A binder for this site on the L,D-transpeptidase from Rhodobacterales has to satisfy different kinds of chemistry at once. Aromatic and aliphatic side chains, which favor burial, lie among serines, histidines and basic residues, which need polar partners when water is displaced. A script edited a 68-residue, three-helix minibinder against this surface, and each variant was compared with the baseline, the best design up to that point. All structures and binding effects were computed, not measured, and may be mistaken.

The target sequence was: MDEIIIAVVDKSDQKLHLYENGLKKYSWEVSTARKGKVTPTGTWNAQWLSKHHKSSIYNNAPMPYSIFYHGNFAIHGTDQISRLGMPASSGCVRLHPENAAVLYAMVEQVGKSNFAVRVID

The starting binder was: SKEKEKELKQALEMQELTRKLYLEEGPSYFVEEYFDLEAEKLSEEEMRKLYEEFMAEMQAEIEELMNQ

Predicted starting complex, target first:
Amino acid sequence: MDEIIIAVVDKSDQKLHLYENGLKKYSWEVSTARKGKVTPTGTWNAQWLSKHHKSSIYNNAPMPYSIFYHGNFAIHGTDQISRLGMPASSGCVRLHPENAAVLYAMVEQVGKSNFAVRVID
Amino acid sequence: SKEKEKELKQALEMQELTRKLYLEEGPSYFVEEYFDLEAEKLSEEEMRKLYEEFMAEMQAEIEELMNQ
């Protein structure tokens, strides 16, 4: 892969392994899809970035720092921090908000086409 | 530039996909898949508001891209 930043989401260990220029920089806990839902395997670039992903019916953003990479599937921050490390989502990849902010800033800096998400079993 | 044209195309495709899924799959599917929320805890009006705000956010980005 030629992308400057690559996020490898390993569903088997519930971690996102982040590479910058081929060097592993971070290894963060995630939550992928809970039983009955699917986080699809594959490789995609970022398609759309939504920093707040907010709603007027919530006091805070339900999905801060959203990086949409495949239709409705996104990597995003979550306030359900105690569930990180176990499958819990509807299909998206949940991150600690601080880690989501770091990733979001990196993607903004290199550009969407220079970032890839790879989801593996 | 080519990068800006790609970004605009992707934003338009995302907007069209989202509208199609909301209309065809329904508000509950949209809320669960796009907001990672439990639809059973939301009224239909709340789900519609989430959709309208999401679409407005995408439209604002599209307009920004067209002005660059």
């Amino acid at each position: 892969m030629d992308e400057i930043i690559i996020a490898v989401v390993d569903k088997s260990d519930q971690k996102l392994h982040l590479y910058e220029n081929g060097l592993k920089k971070y290894s963060w806990e995630v939550s992928t899809a809970r039983k009955g839902k699917v986080t699809p395997t594959g490789t995609w670039n970022a398609q759309w970035l939504s920093k707040h992903h907010k709603s007027s019916i919530y006091n805070n953003a339900p999905m801060p720092y959203s990086i949409f990479y495949h239709g409705n599937f996104a990597i995003h921050g979550t306030d359900q921090i105690s569930r990180l490390g176990m499958p819990a989502s509807s299909g998206c990849v949940r991150l600690h908000p601080e880690n989501a902010a770091v990733l979001y800033a990196m993607v903004e800096q290199v550009g969407k086409s220079n970032f890839a998400v790879r989801v593996i079993d | 530039s080519k990068e800006k044209e790609k970004e605009l195309k992707q934003a338009l495709e995302m907007q069209e996909l989202t509208r199609k899924l909301y209309l065809e799959e329904g508000p509950s599917y949209f809320v669960e898949e796009y907001f990672d929320l439990e639809a059973e805890k939301l009224s239909e009006e709340e789900m519609r508001k989430l959709y309208e705000e999401f679409m407005a956010e995408m439209q604002a980005e599209i307009e920004e891209l067209m002005n660059q």

The first variant combined Y29R, at a helix 2 position without a lasting target contact, and L42F, at a loop leucine that grazed the target's Tyr58. Predicted binding was essentially unchanged, and the baseline stood. Phe42 packed against Tyr58 and Arg29 found no regular partner, while the binder's Glu61 lost its hydrogen bond to the target's Trp48, perhaps offsetting the gain.

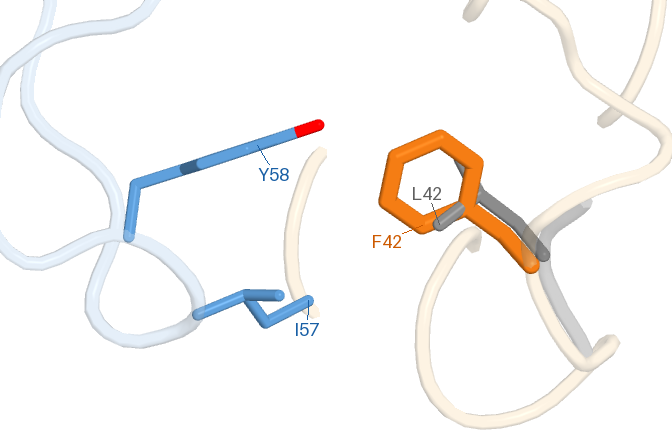
L42F is shown beside target Ile57 and Tyr58, with the old side chain gray, the new one orange and target residues blue. Only one of the repeated predictions is pictured each time, with dashes for its possible hydrogen bonds; a bond that most other predictions lack is treated as absent in the text.

E32S, D36Y and E46Y came next. In the binder, Glu32 had made a backbone hydrogen bond to target Ser90, and Glu46 had rested on target Ile57. The loop residue Asp36 had hydrogen-bonded to the target's His76 and Ser90 and formed a salt bridge with its Arg94. This variant was a poorer predicted binder and could not be placed reliably. Tyrosine probably disrupted the aspartate's polar network, although that edit was not isolated.

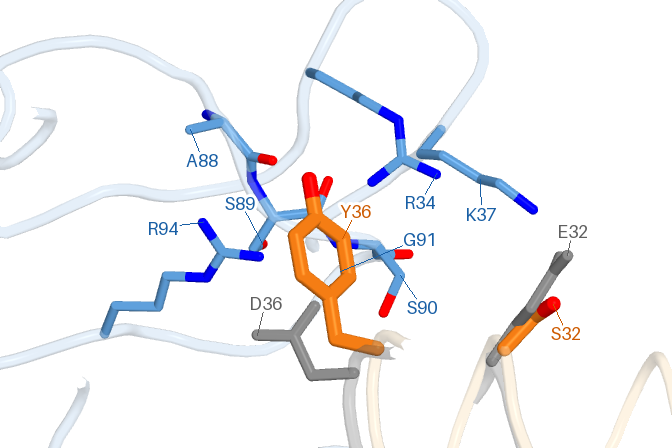
D36Y and E32S are overlaid on the earlier pose, near target Lys37, Ser90 and Arg94.

F35R replaced a helix 2 ring lying against the target's His53, Pro62 and Met63, while K49E reversed a helix 3 charge at the fringe of target Ser56 and Ile57. The pair made little difference to predicted binding and was dropped. Arg35 kept only Met63, Glu49 leaned on Ile57, and the binder's Glu7 and Glu32 gained salt bridges to target Lys112 and Arg34, respectively. Gains and losses may have cancelled.

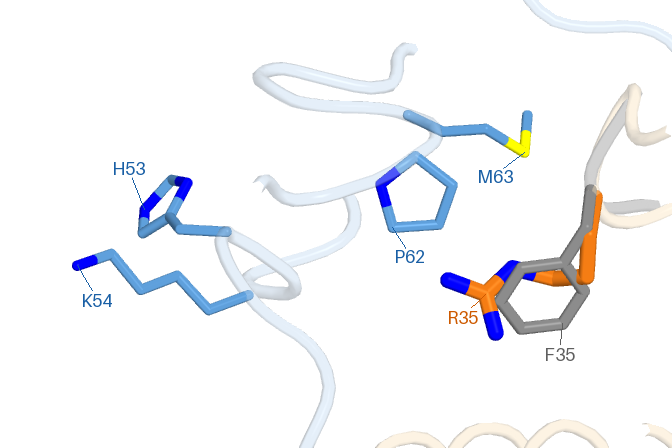
F35R is shown with target His53, Pro62 and Met63.

L37W enlarged a loop leucine seated on the target's Tyr58 and Pro62. Alongside it, E57L and E61P replaced helix 3 glutamates that lay against target Trp48 and hydrogen-bonded to Ser50 and Trp48, respectively. The edits were predicted to impair binding, and no dependable complex emerged. A proline within a helix, lost hydrogen bonds and crowding at the loop were all plausible causes.

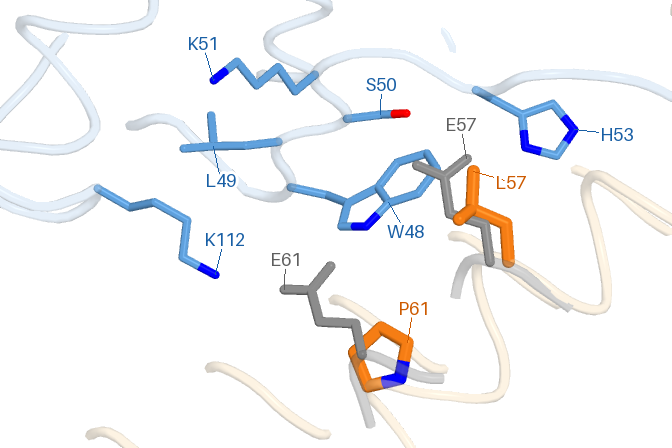
E57L and E61P are shown near target Trp48, Ser50 and Lys112.

F35M and L37G altered the binder residues that shared the target's Pro62, the phenylalanine also reaching His53 and Met63 and the leucine reaching Tyr58. Predicted binding stayed about level, so neither edit was kept. Met35 touched only Met63, and Gly37 had no persistent partner. The binder also lost Asp36's packing against target Ser89 and Glu61's hydrogen bond to target Trp48. The contacts did not explain why these losses were tolerated.

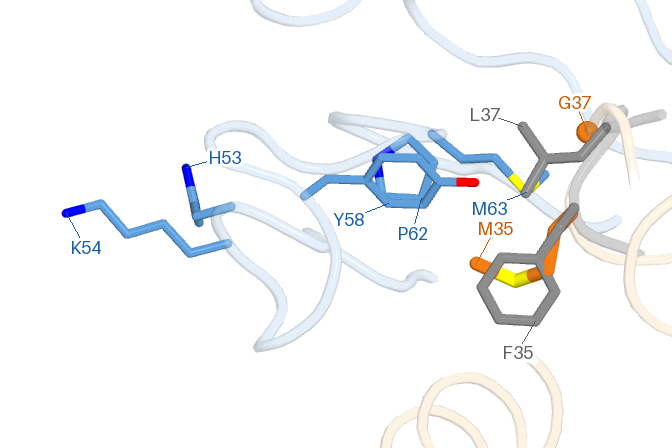
F35M and L37G are shown with target Tyr58, Pro62 and Met63.

F35M was then paired with K49E, again replacing the ring on target His53, Pro62 and Met63 and the lysine bordering target Ser56 and Ile57. This combination was predicted to improve binding and became the baseline. Met35 lay against Pro62 and Met63, Glu49 remained peripheral, and the binder's Glu61 lost its hydrogen bond to Trp48. Flexible, nonpolar methionine may have suited that patch, and added negative charge may have complemented the site's basic residues, but neither edit was tested alone.

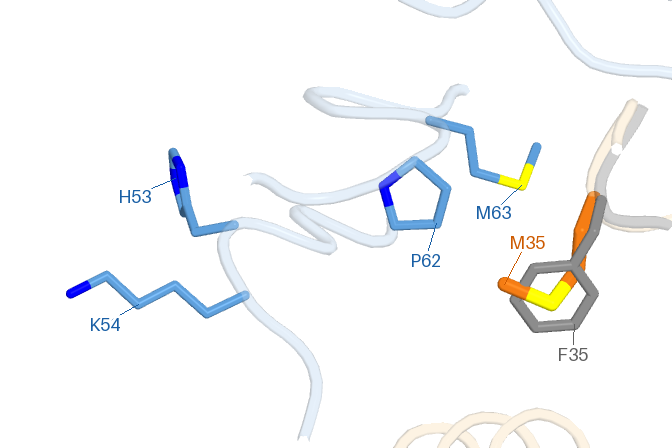
F35M is shown against target His53, Pro62 and Met63.

On this baseline, E3D shortened a helix 1 glutamate hydrogen-bonded to target Ser113, L37K replaced the leucine on target Tyr58 and Pro62, and E53K reversed a helix 3 acid that touched target Ser55 and bonded to the side chain and backbone of Ser56. The result was a far poorer predicted binder with no trustworthy placement. Lysine cannot accept hydrogen bonds as a carboxylate does, and its charge probably also suited the leucine's nonpolar seat badly.

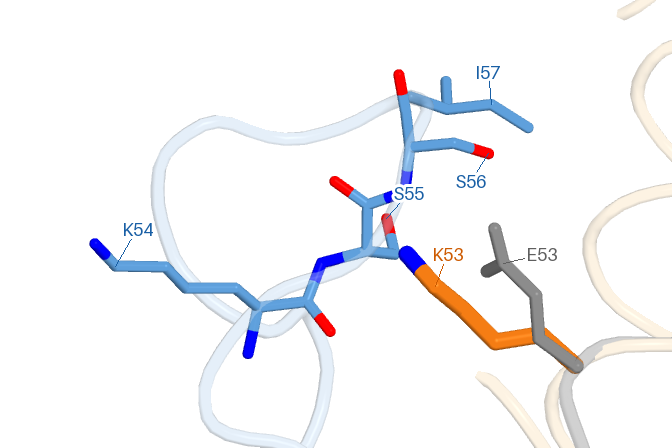
E53K is superimposed on the earlier pose, beside target Ser55 and Ser56.

E3M, L37A and E46I changed the binder residues contacting, in turn, the target's Ser113, its Tyr58 and Pro62, and its Ile57. Together they were predicted to impair binding severely, leaving the binder's position uncertain. Lost leucine packing seemed an incomplete explanation, since glycine had earlier been tolerated there, so the removal of the glutamates may have contributed.

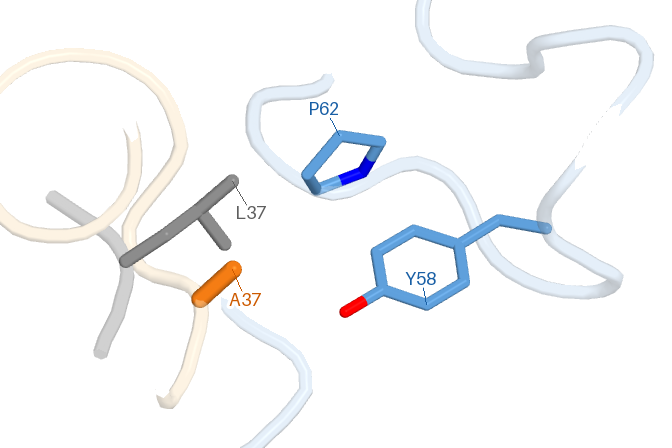
L37A is shown with target Tyr58 and Pro62.

L37F and E57H introduced rings in place of the leucine on target Tyr58 and Pro62 and of the binder's Glu57. That glutamate now lay against the target's Trp48, Ser50 and His52, hydrogen-bonding to Ser50 and the Lys51 backbone. Predicted binding was poorer, and no reliable contacts could be assigned. Histidine may have been an inadequate substitute for the carboxylate, or phenylalanine may have fitted the leucine's seat awkwardly.

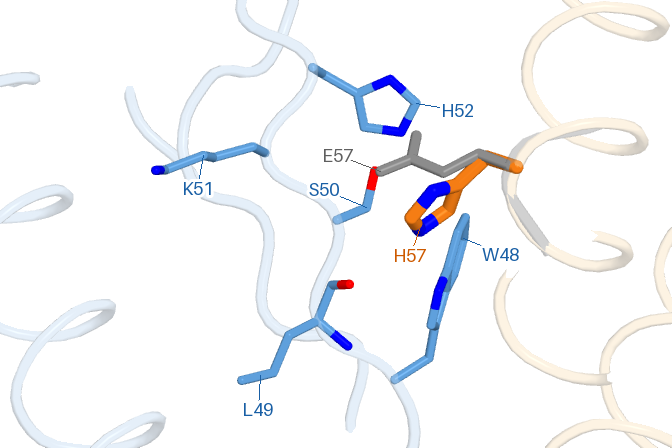
E57H is overlaid on the earlier pose, near target Trp48, Ser50, Lys51 and His52.

E49N neutralized the binder glutamate skirting target Ser56 and Ile57, and E57D shortened the one spanning target Trp48, Ser50, Lys51 and His52. With predicted binding much the same, the baseline was retained. Asn49 settled against Ile57, and Asp57 exchanged the earlier contacts for a hydrogen bond to His52. A shorter acid could apparently still find a useful partner in this loop.

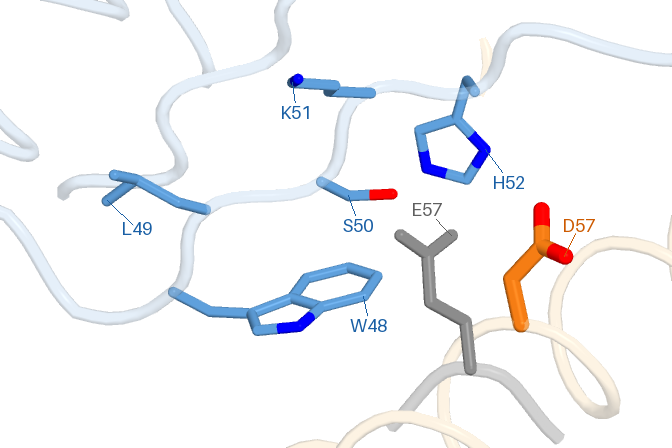
E57D is shown beside target Trp48, Ser50 and His52.

K6L, at a helix 1 position with no regular target partner, accompanied E53K, at the glutamate engaging target Ser55 and Ser56. This variant was a poorer predicted binder, without a well-defined binding mode. Because the binder's Lys6 had contributed no stable contact, the charge reversal facing the serines was the likelier cause.

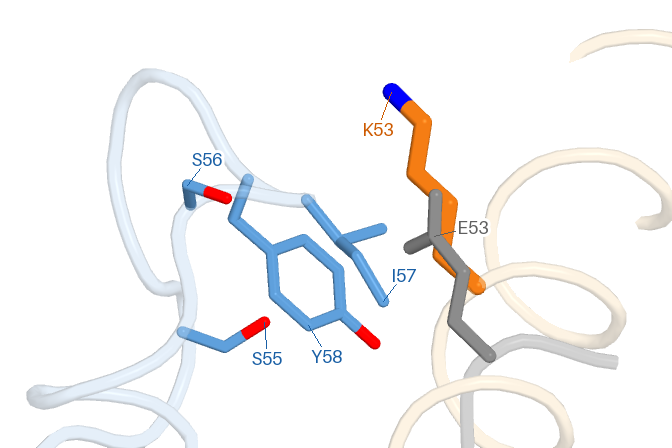
E53K is shown with target Ser55, Ser56 and Ile57.

M35E, E46Q and E61Y replaced the methionine on target Pro62 and Met63, the glutamate on target Ile57 and the glutamate that now only brushed target Trp48. The set was predicted to impair binding. The binder shifted, with Glu35 hydrogen-bonding to the target's Thr78, Gln80 and Pro62 backbone, Gln46 moving onto target Tyr58, and Tyr61 hardly reaching Trp48. Helix 1 gained some packing, but the binder's Glu32 and Glu33 lost their bonds to target Ser90 and Lys37. Satisfying the new acid may have pulled the binder away from established partners.

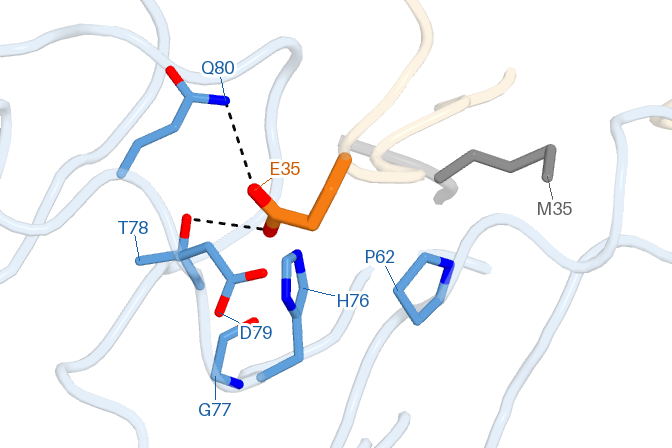
M35E is shown near target Pro62, Thr78 and Gln80, with the old binder laid onto the new pose.

Another variant carried E32H, at the backbone link to target Ser90, E57Y, at the acid bonded to target Ser50 and Lys51, and M58I, at a helix 3 methionine on target Trp48. It proved a poorer predicted binder. His32 scarcely met Ser90, Ile58 stayed on Trp48, and Tyr57 lay against Trp48, Ser50 and His53 without hydrogen bonds. The lost polar interactions probably outweighed new helix 1 contacts with target Lys112 and Gly71.

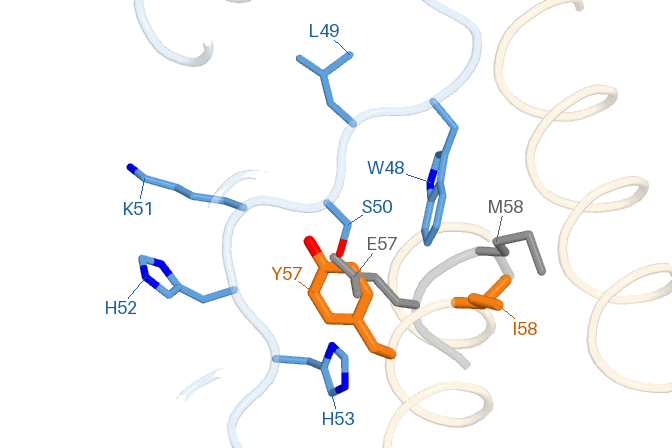
E57Y and M58I are shown with target Trp48, Ser50 and His53.

E32D shortened the residue bonded through its backbone to target Ser90. In helix 3, L50P replaced a leucine covering target Ile57 and Tyr58, and F54M replaced a ring nestled among target Trp48, His52 and Phe68. Predicted binding was greatly impaired, and the complex was poorly defined. Proline, which lacks a backbone amide hydrogen, probably distorted the helix, and lost aromatic packing may have added to the cost.

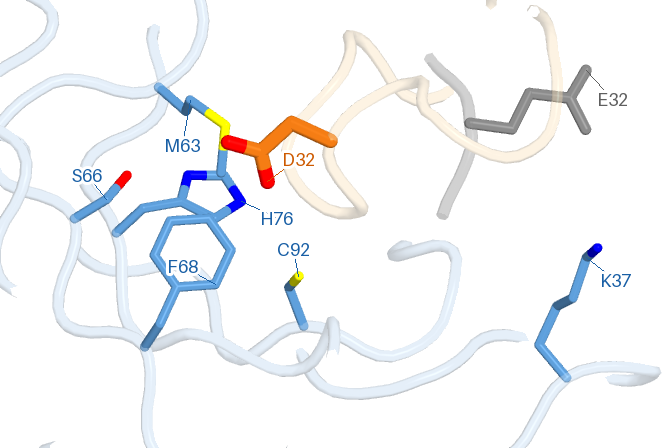
E32D is overlaid on the earlier pose, with target Lys37, His76 and Cys92.

E33Q and D36N converted binder acids to amides where they had formed salt bridges with target Lys37 and Arg94, respectively, while M35L replaced the methionine on target Pro62 and Met63. The variant was a poorer predicted binder whose placement remained doubtful. Since the amides nearly preserved shape, the result suggested that charge mattered here, although a contribution from leucine could not be excluded.

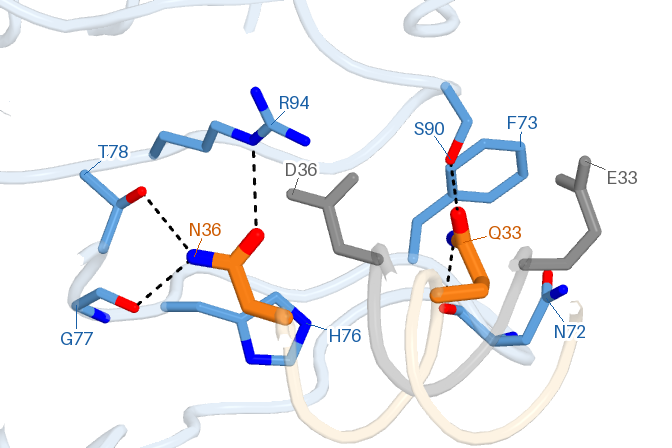
D36N and E33Q are shown near target Asn72, His76, Ser90 and Arg94.

Y34W enlarged a helix 2 ring resting on target Asn72, while M58L and E61Y changed the residues that respectively packed against and grazed target Trp48. These edits were predicted to improve binding, and all were carried forward. Trp34 covered Gly71 as well as Asn72, and Leu58 kept Trp48. Tyr61 packed against Trp48 and hydrogen-bonded to the target's Lys112 and Gln47 backbone. Broader aromatic contact plausibly helped, although E61Y had made no such interactions in the earlier, shifted complex.

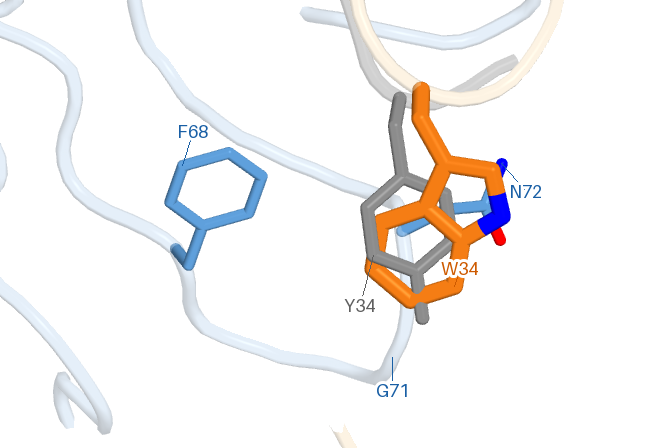
Y34W is shown beside target Phe68, Gly71 and Asn72.

E46A, L50E and E57F all fell along helix 3, where the old residues had met the target's Ile57, its Ile57 and Tyr58, and its Trp48 and Ser50 to His52 loop, respectively. A much poorer predicted binder resulted, with no credible arrangement on the target. The likely problem was mismatched chemistry, with an acid facing nonpolar side chains and a nonpolar ring facing hydrogen-bond donors.

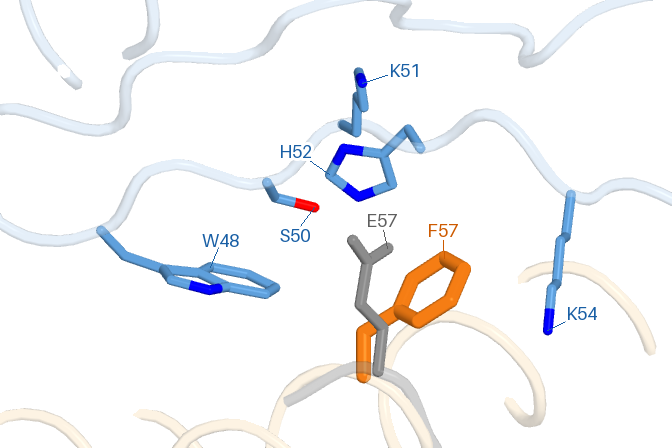
E57F is superimposed on the earlier pose, near target Trp48, Ser50, Lys51 and His52.

E7D shortened a helix 1 acid paired with target Lys112, L17Q replaced a leucine in the same helix that by then had no consistent target contact, and E46Q neutralized the glutamate on target Ile57. This was a far better predicted binder and became the baseline. Asp7 kept the salt bridge, Gln17 remained unengaged, Gln46 stayed on Ile57, and the binder's Trp34 gained packing against target Phe68. Such modest changes did not explain the size of the gain or identify the edit responsible.

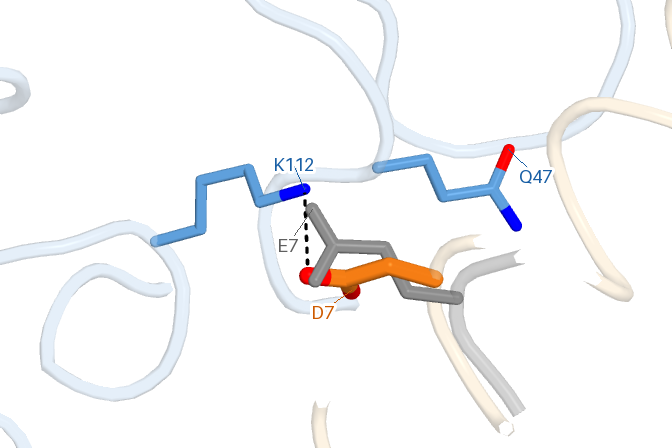
E7D is shown with target Gln47 and Lys112.

That variant was the best overall, a far better predicted binder than the starting design, with a confidently modelled interface. It carried E7D, L17Q, Y34W, F35M, E46Q, K49E, M58L and E61Y.

Its sequence was: SKEKEKDLKQALEMQEQTRKLYLEEGPSYFVEEWMDLEAEKLSEEQMRELYEEFMAELQAYIEELMNQ

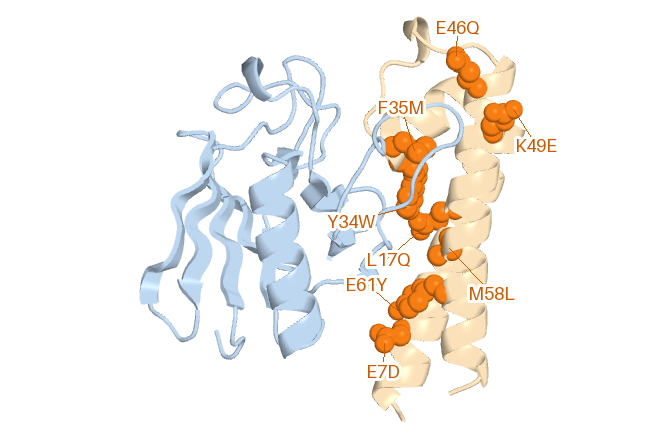
The whole final complex is shown with the target pale blue, the binder pale orange and side chains that differ from the start as orange spheres.

Taken together, the predictions favored acids opposite the target's polar and basic groups. The binder's Asp36 engaged target His76, Ser90 and Arg94, its Glu33 and Asp7 paired with target Lys37 and Lys112, and its Glu32 bonded through the backbone to target Ser90. On helix 3, Glu53 met target Ser55 and Ser56, while Glu57 met the loop around target Ser50. Aspartate was the only replacement for Glu57 found in a variant that held its predicted binding.

Between these polar anchors, the favored side chains were nonpolar or aromatic. The binder's Trp34 covered target Phe68, Gly71 and Asn72, and its Met35 lay on target Met63. Its Leu37 and Leu50 shared the patch formed by target Ile57, Tyr58 and Pro62, with Gln46 alongside, and its Phe54, Leu58 and Tyr61 gathered around target Trp48.

Because edits always came in groups, preferences at single positions remained inferences. Within that limit, the predictions favored keeping the acids at binder positions 32, 33 and 36, and avoiding proline in helix 3, lysine at 53, acids at 35 or 50, aromatic or positively charged side chains at 37, and rings or nonpolar residues at 57.